# Side-chain swaps in a minibinder against deoxyuridine 5'-triphosphate nucleotidohydrolase

The target is deoxyuridine 5'-triphosphate nucleotidohydrolase.

Target sequence: TWQHRAAPTTQKAVSPQKRCKSDAVDGHEDLKVLKFAKLTENATTPSRGSNRAAGFDLYSAYDCSIGPMDKALVKTDIQIAVPHGYYGRVGERDSSLGSPGVVDEDYRGNLGVVLFNFNKEPFEVKKGDRIAQLICERIYYPELQELQTLDETERGAGGFGSTGTN

Starting binder: DEEPIFVFFSNDPEEIERVQAYLAIARELLEASLDEREADRLMFRLLRELQRALRSESPREAQISFFERALGPEAAAELEAHFEEYERAR

The two are predicted to dock like this:
Amino acid sequence: TWQHRAAPTTQKAVSPQKRCKSDAVDGHEDLKVLKFAKLTENATTPSRGSNRAAGFDLYSAYDCSIGPMDKALVKTDIQIAVPHGYYGRVGERDSSLGSPGVVDEDYRGNLGVVLFNFNKEPFEVKKGDRIAQLICERIYYPELQELQTLDETERGAGGFGSTGTN
Amino acid sequence: DEEPIFVFFSNDPEEIERVQAYLAIARELLEASLDEREADRLMFRLLRELQRALRSESPREAQISFFERALGPEAAAELEAHFEEYERAR
Repeated sequence: TWQHRAAPTTQKAVSPQKRCKSDAVDGHEDLKVLKFAKLTENATTPSRGSNRAAGFDLYSAYDCSIGPMDKALVKTDIQIAVPHGYYGRVGERDSSLGSPGVVDEDYRGNLGVVLFNFNKEPFEVKKGDRIAQLICERIYYPELQELQTLDETERGAGGFGSTGTN
Repeated sequence: DEEPIFVFFSNDPEEIERVQAYLAIARELLEASLDEREADRLMFRLLRELQRALRSESPREAQISFFERALGPEAAAELEAHFEEYERAR
């Protein structure tokens, strides 16, 4: 229930100019670090189930009840900085796969997750419950080059029957 | 203990409403075609498969694929037609 207990504090956010907690983290290791900050005391630190788990678990910052056939935005009260060259994906808490919304590397909002309840009974979320996971995926940012025409391929303009990628 | 909860991230309110509408349409078609018990069972399986999909398919595409596998190509085509009707009316 979102009502009165979720009100953010009125304390001014720290101005972290030049003194981010990762001053020693530059060069190559910055490309492998997911930075995050808690926006309120209600946030739970994201965690990885194992060193090789695909994603970081995300946790609800508040209690709420989602009625039957209804949805709710469940806040984590964290913000993240996806490292350059990656984008984030939010998926179901027990699977690293699924239908994700994309979290771009420059998104700094309160990371919220929409939960749809298709049960005939209310679904209860408690503060600290694991509600989703965040997966960071590496991408390449190619430069755009216009050509008059392109090479032919076995698939050509045939579309969706491709048997694979290069 | 299965939980028919679908998890979705988006910072676009229209996308959130569209996904909810698509899932609601799928449920209505199941309920129209099957008795309540079977419709519930397939809806739970659909939600489970959407959440565990290995593919980068959208929720729309995944629902159509599920209908095709579970109920056949005619059911998938019907679902897709209702999705198109929704898009034209919005």

All structures and binding outcomes here are computed predictions, not measurements.

## M43→F

Relative to the running best, for now the starting design, M43→F does not appreciably alter the predicted association. Methionine in the binder's second helix rests against target F118, and phenylalanine does the same. One hydrophobic side chain seems able to stand in for the other, and M43 stays.

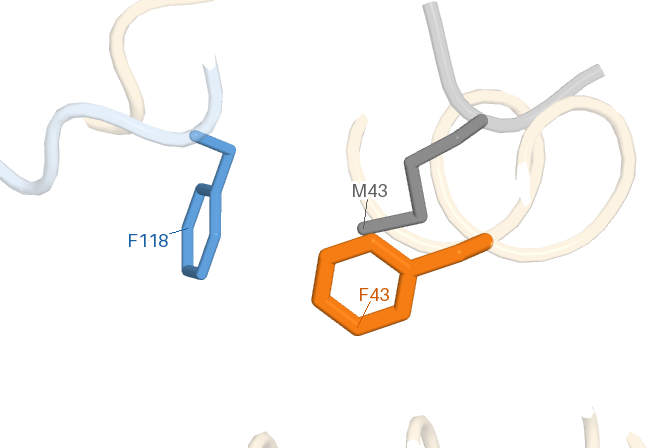
M43→F beside target F118, with the old side chain gray, the new one orange and target residues blue. The close-ups each come from a single predicted structure, whose polar contacts are dashed; a bond that most other predictions lack is treated as absent in the text.

## A53→W

The swap A53→W is predicted to destabilize the complex severely. The alanine, also in the second helix, only grazes target G98, and the mutant cannot be placed with confidence. An indole may be too bulky so near this target loop, or may disturb the binder's own fold.

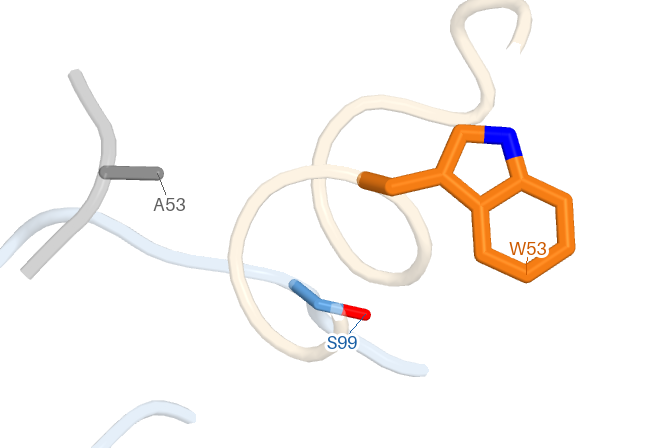
A53→W overlaid on the earlier design's pose, near target S99.

## F9→R

Following F9→R, the binder is expected to bind far less tightly. F9, in the loop after the binder's strand, nestles among target V90, V102, V103, Y107 and L111. Arginine yields no reliable pose, probably because it brings a charge into a greasy pocket with little to compensate it.

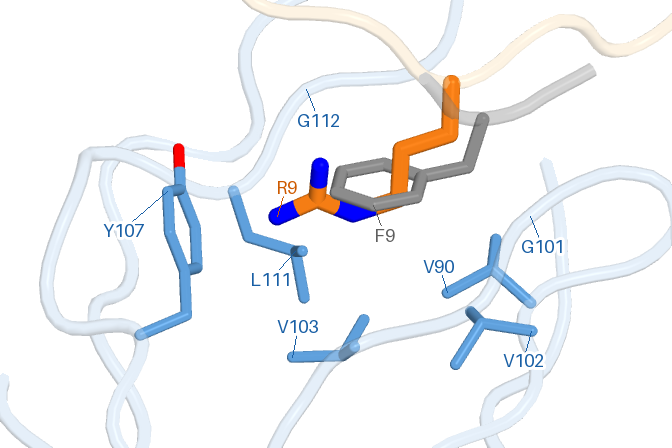
F9→R among target V90, G101, V102, V103, Y107, L111 and G112.

## I16→T

The modelled interaction of the I16→T mutant loses strength against the running best. From the first helix, I16 lies against target K71 and V114. Threonine keeps the β-branch but is smaller and more polar, so it presumably covers that surface less well, though the mutant's pose is too uncertain to tell.

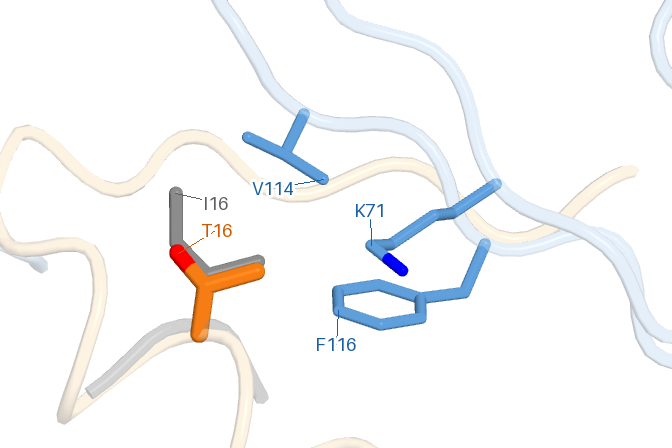
I16→T superimposed on the earlier design's pose, with target K71, V114 and F116.

## M43→V

Per the model, binding after M43→V moves neither up nor down to any real degree. Valine still reaches target F118, as methionine and phenylalanine do. The position appears indifferent to size and shape among these hydrophobic residues, and methionine is again retained.

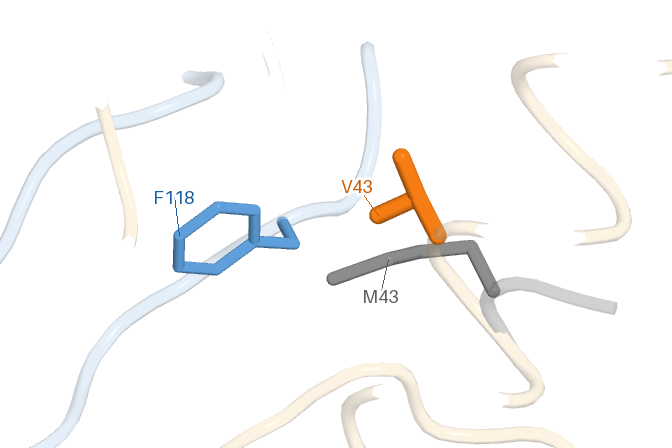
M43→V next to target F118.

## L23→A

If L23→A is made, the binder is predicted to bind better, and this mutant becomes the running best. Alanine preserves the leucine's contact from the first helix to target F118. Around it, binder F6 picks up target F118, binder F8 meets target F116, and binder E3 reaches target N119. Binder P4, meanwhile, gives up its backbone hydrogen bond to target F118 and its packing against F118 and N119. My reading is that the smaller side chain lets the neighboring aromatic rings settle together more comfortably.

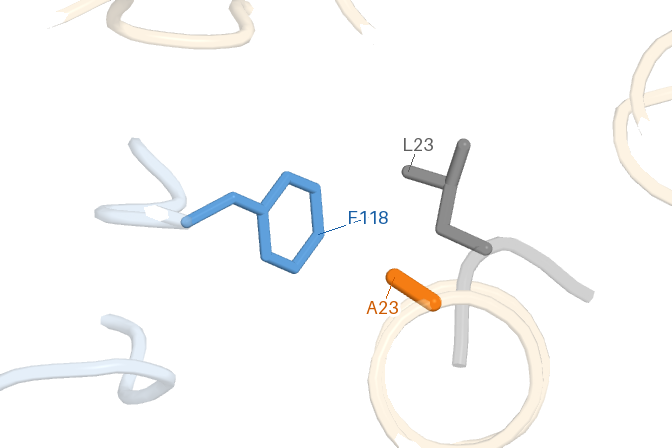
L23→A alongside target F118.

## V7→I

Compared with the running best, V7→I greatly weakens the predicted association. V7 sits in the binder's strand against target E92 and L115, between F6 and F8, which hydrogen-bond to the target's backbone. Isoleucine adds only a methylene group, yet no dependable pose emerges. The contacts do not explain so large an effect.

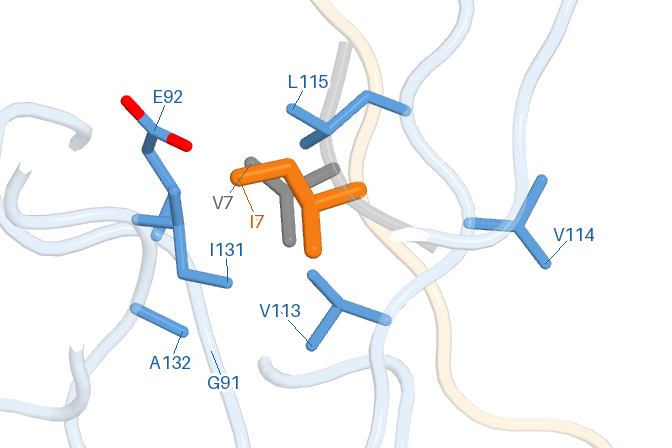
V7→I with target G91, E92, V113, V114, L115, I131 and A132.

## A23→E

The computed outcome of A23→E is a much less stable complex. The alanine touches target F118, while the glutamate mutant has no trustworthy placement. Leucine and alanine are both accommodated here, so the likely trouble is a carboxylate pushed into nonpolar surroundings. A23 stays.

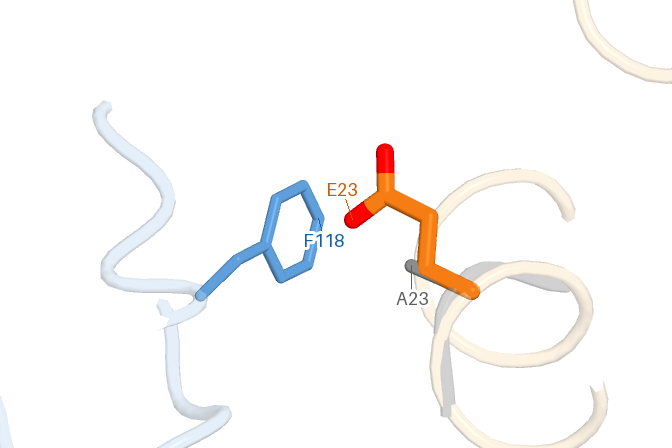
A23→E laid onto the earlier design's pose, beside target F118.

## V7→M

With V7→M, the binder should bind less tightly, according to the prediction. Methionine offers a flexible, unbranched chain where valine meets target E92 and L115, but the model cannot settle on a pose. Hydrophobic character alone does not seem sufficient at this strand position.

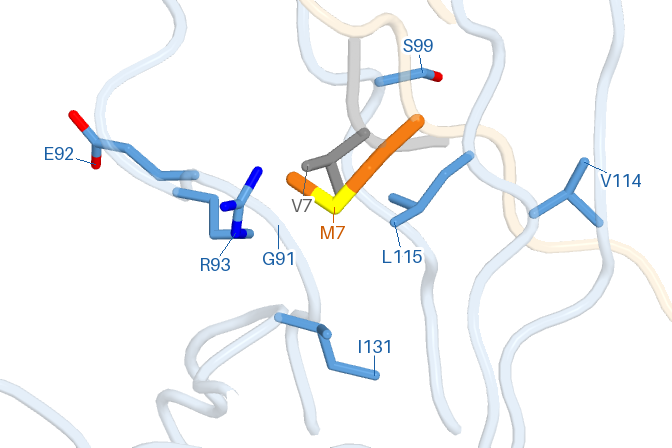
V7→M amid target G91, E92, R93, S99, V114, L115 and I131.

## F8→S

The interaction predicted for the F8→S mutant is weaker than that of the running best. Serine keeps the strand's backbone hydrogen bond to target V114 but forfeits the ring's contacts with target P100 and F116. Binder F9 also slips off target V102 and V103, and binder E3 leaves target N119. Backbone pairing apparently needs side-chain packing to support it.

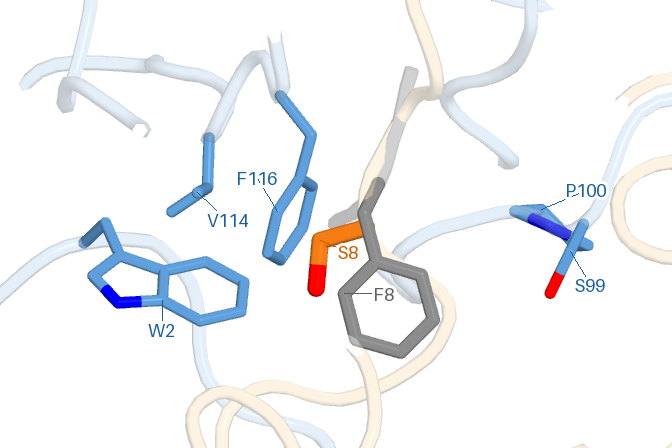
F8→S with target W2, S99, P100, V114 and F116.

## P4→L

In the model, P4→L moves binding sharply upward, giving a new running best. The proline, just before the binder's strand, has only skimmed target F116, F118 and N119 since L23→A. Leucine lies firmly against F118 and N119 and restores the backbone hydrogen bond to F118, while binder V7 gains target V113.

Freeing the backbone from the proline ring while supplying a larger hydrophobic side chain plausibly secures this end of the strand. The gain comes despite the loss of the salt bridge from binder D40 to target K120, and of the contacts from binder E3 to target N119 and binder F9 to target V102.

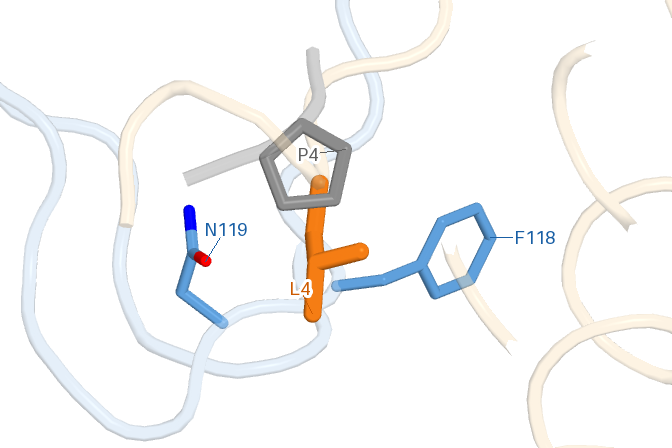
P4→L beside target F118 and N119.

## V7→Q

If V7→Q is introduced, the binder is expected to bind worse. Glutamine maintains valine's contacts with target E92, V113 and L115 and adds a hydrogen bond to the backbone of target G91. Next door, however, binder F8 loses target P100, and binder F9 shifts toward target P100 and V113, surrendering V103 and a backbone hydrogen bond to S99. The new polar bond may not repay the cost of tucking away an amide and unsettling the neighbors.

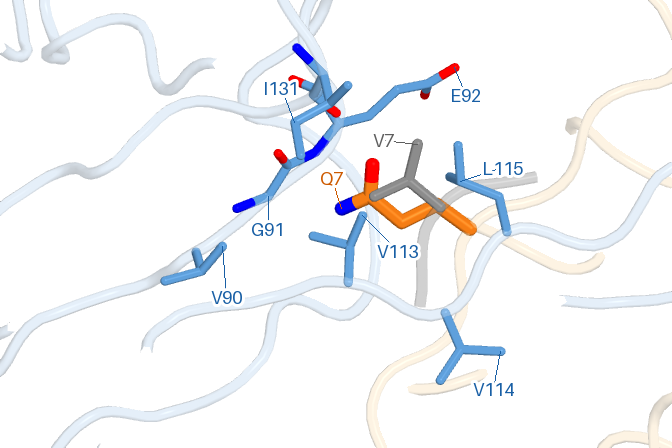
V7→Q among target V90, G91, E92, V113, V114, L115 and I131.

## Q20→F

Relative to the running best, Q20→F strengthens the predicted association and is carried forward. Glutamine in the first helix hydrogen-bonds to target K71 and the backbone of M69, and leans on K71 and F116. Phenylalanine abandons those bonds but spreads across target M69, D70, K71, F116 and F118. This largely nonpolar patch seems to reward coverage by a ring more than hydrogen bonding.

The binder's strand adjusts too. Its F6 trades target F118 for the L97, G98 and S99 loop, its F8 loses target P100, and its F9 loses a backbone hydrogen bond to target S99.

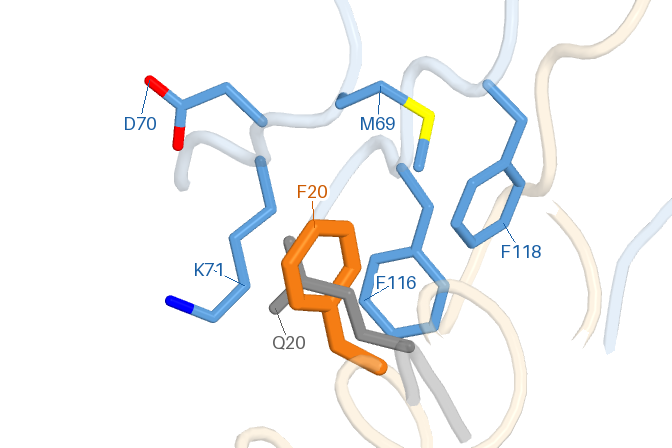
Q20→F against target M69, D70, K71, F116 and F118.

## A24→V

The swap A24→V leaves the modelled complex about as stable as before. Alanine in the first helix only brushes target M69 and F118, whereas valine makes proper contact with M69. Binder F8 regains target P100 and binder F9 forms backbone hydrogen bonds with target S99 and G101, but binder F6 leaves the target's L97 to S99 loop. These changes may simply cancel, and A24 stays.

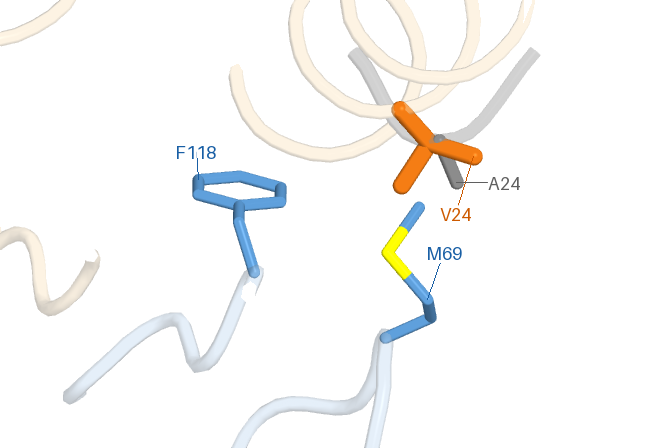
A24→V near target M69 and F118.

## E3→R

After E3→R, the binder is predicted to bind about as tightly as the running best. By now this glutamate near the N-terminus makes only glancing contact with target L97, N119 and F123, and arginine merely grazes L97. Charge probably matters little at so loosely engaged a position, and the swap is not kept.

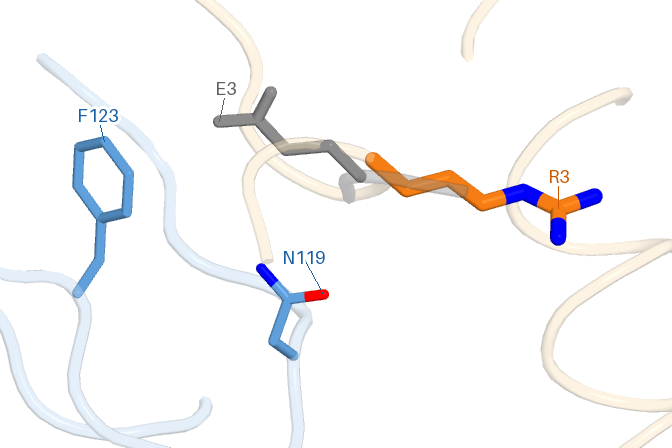
E3→R with target N119 and F123.

## Q51→S

The computed interaction of the Q51→S mutant roughly keeps the strength of the running best. Glutamine in the second helix touches target L97 and G98 and hydrogen-bonds to the G98 backbone. Serine loses L97 but preserves both the G98 contact and the bond, which may be all that is needed here. Q51 is retained.

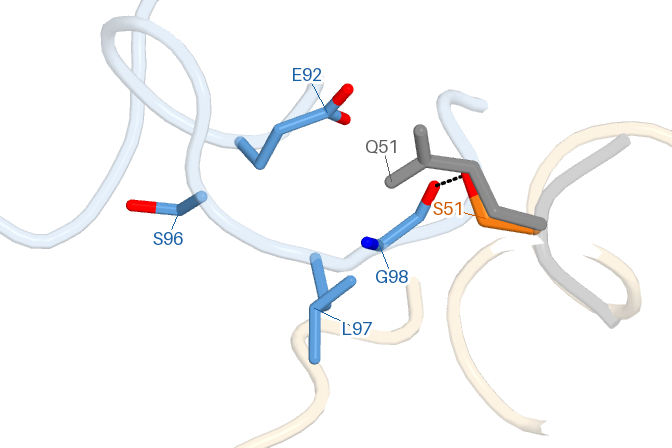
Q51→S beside target E92, S96, L97 and G98.

## V7→F

Per the model, V7→F shifts binding neither clearly up nor down, so valine stays. Phenylalanine keeps the contacts with target E92, V113 and L115 and the backbone hydrogen bonds to L97 and S99, and extends to R93, S96 and I131. Binder F9 exchanges target G101 for G91, E92 and A132. The extra contact brings no evident benefit.

Since this ring is tolerated, bulk alone cannot readily account for the results with isoleucine, methionine and glutamine. Those swaps were made in earlier backgrounds, however, so both shape and context may matter.

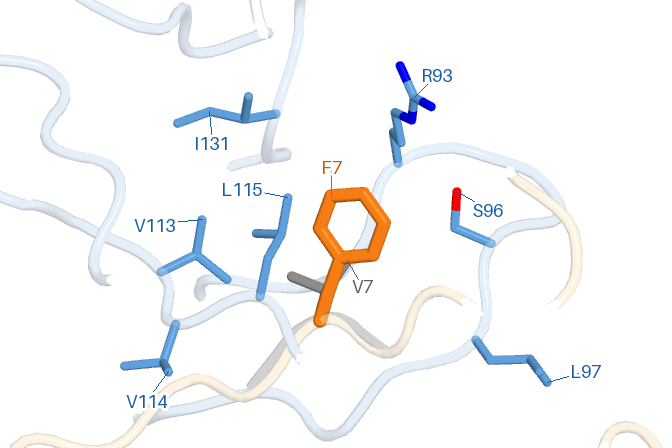
V7→F with target R93, S96, L97, V113, V114, L115 and I131.

## The final design: P4→L/Q20→F/L23→A

The best design overall carries P4→L/Q20→F/L23→A. Its interface is modelled with confidence, and it is predicted to bind far better than the starting design.

Final binder: DEELIFVFFSNDPEEIERVFAYAAIARELLEASLDEREADRLMFRLLRELQRALRSESPREAQISFFERALGPEAAAELEAHFEEYERAR

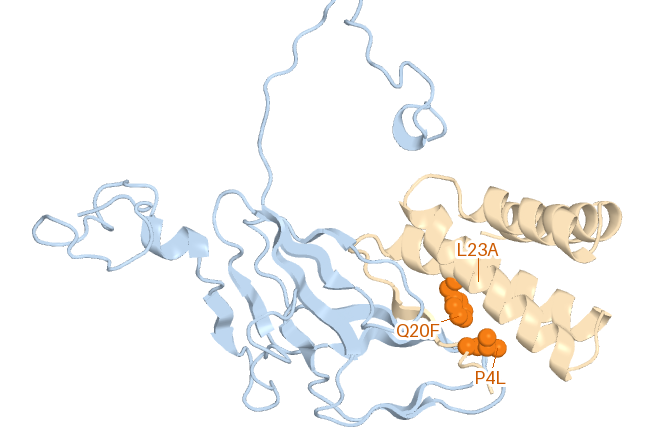
The whole final complex, with the target pale blue, the binder pale orange and side chains that differ from the start as orange spheres.

## What this target wants from a binder

The predictions favor a binder strand that pairs with the target's backbone and is flanked by hydrophobic packing. Binder L4, F6 and F8 hydrogen-bond to target F118, F116 and V114, while binder V7 and F9 engage the target's L97 to S99 loop. Leucine is preferred to proline at position 4. The rings at 8 and 9 are worth keeping, the first against target F116 and the second against V90, V103 and V113. Valine is the dependable choice at 7, with phenylalanine comparable in the final background.

On the binder's first helix, the model favors isoleucine at 16, an aromatic ring at 20 spanning target M69, K71, F116 and F118, and a small nonpolar residue at 23. Binder positions 3, 24, 43 and 51 accept the alternatives tried without predicted gain. The salt bridges from binder E17 to target K71 and binder E31 to target K120 are present but untested.

The predictions argue against charge at binder positions 9 and 23, small polar residues at 8 and 16, tryptophan at 53, and isoleucine, methionine or glutamine at 7. An added hydrogen bond or a wider contact patch does not by itself promise tighter predicted binding.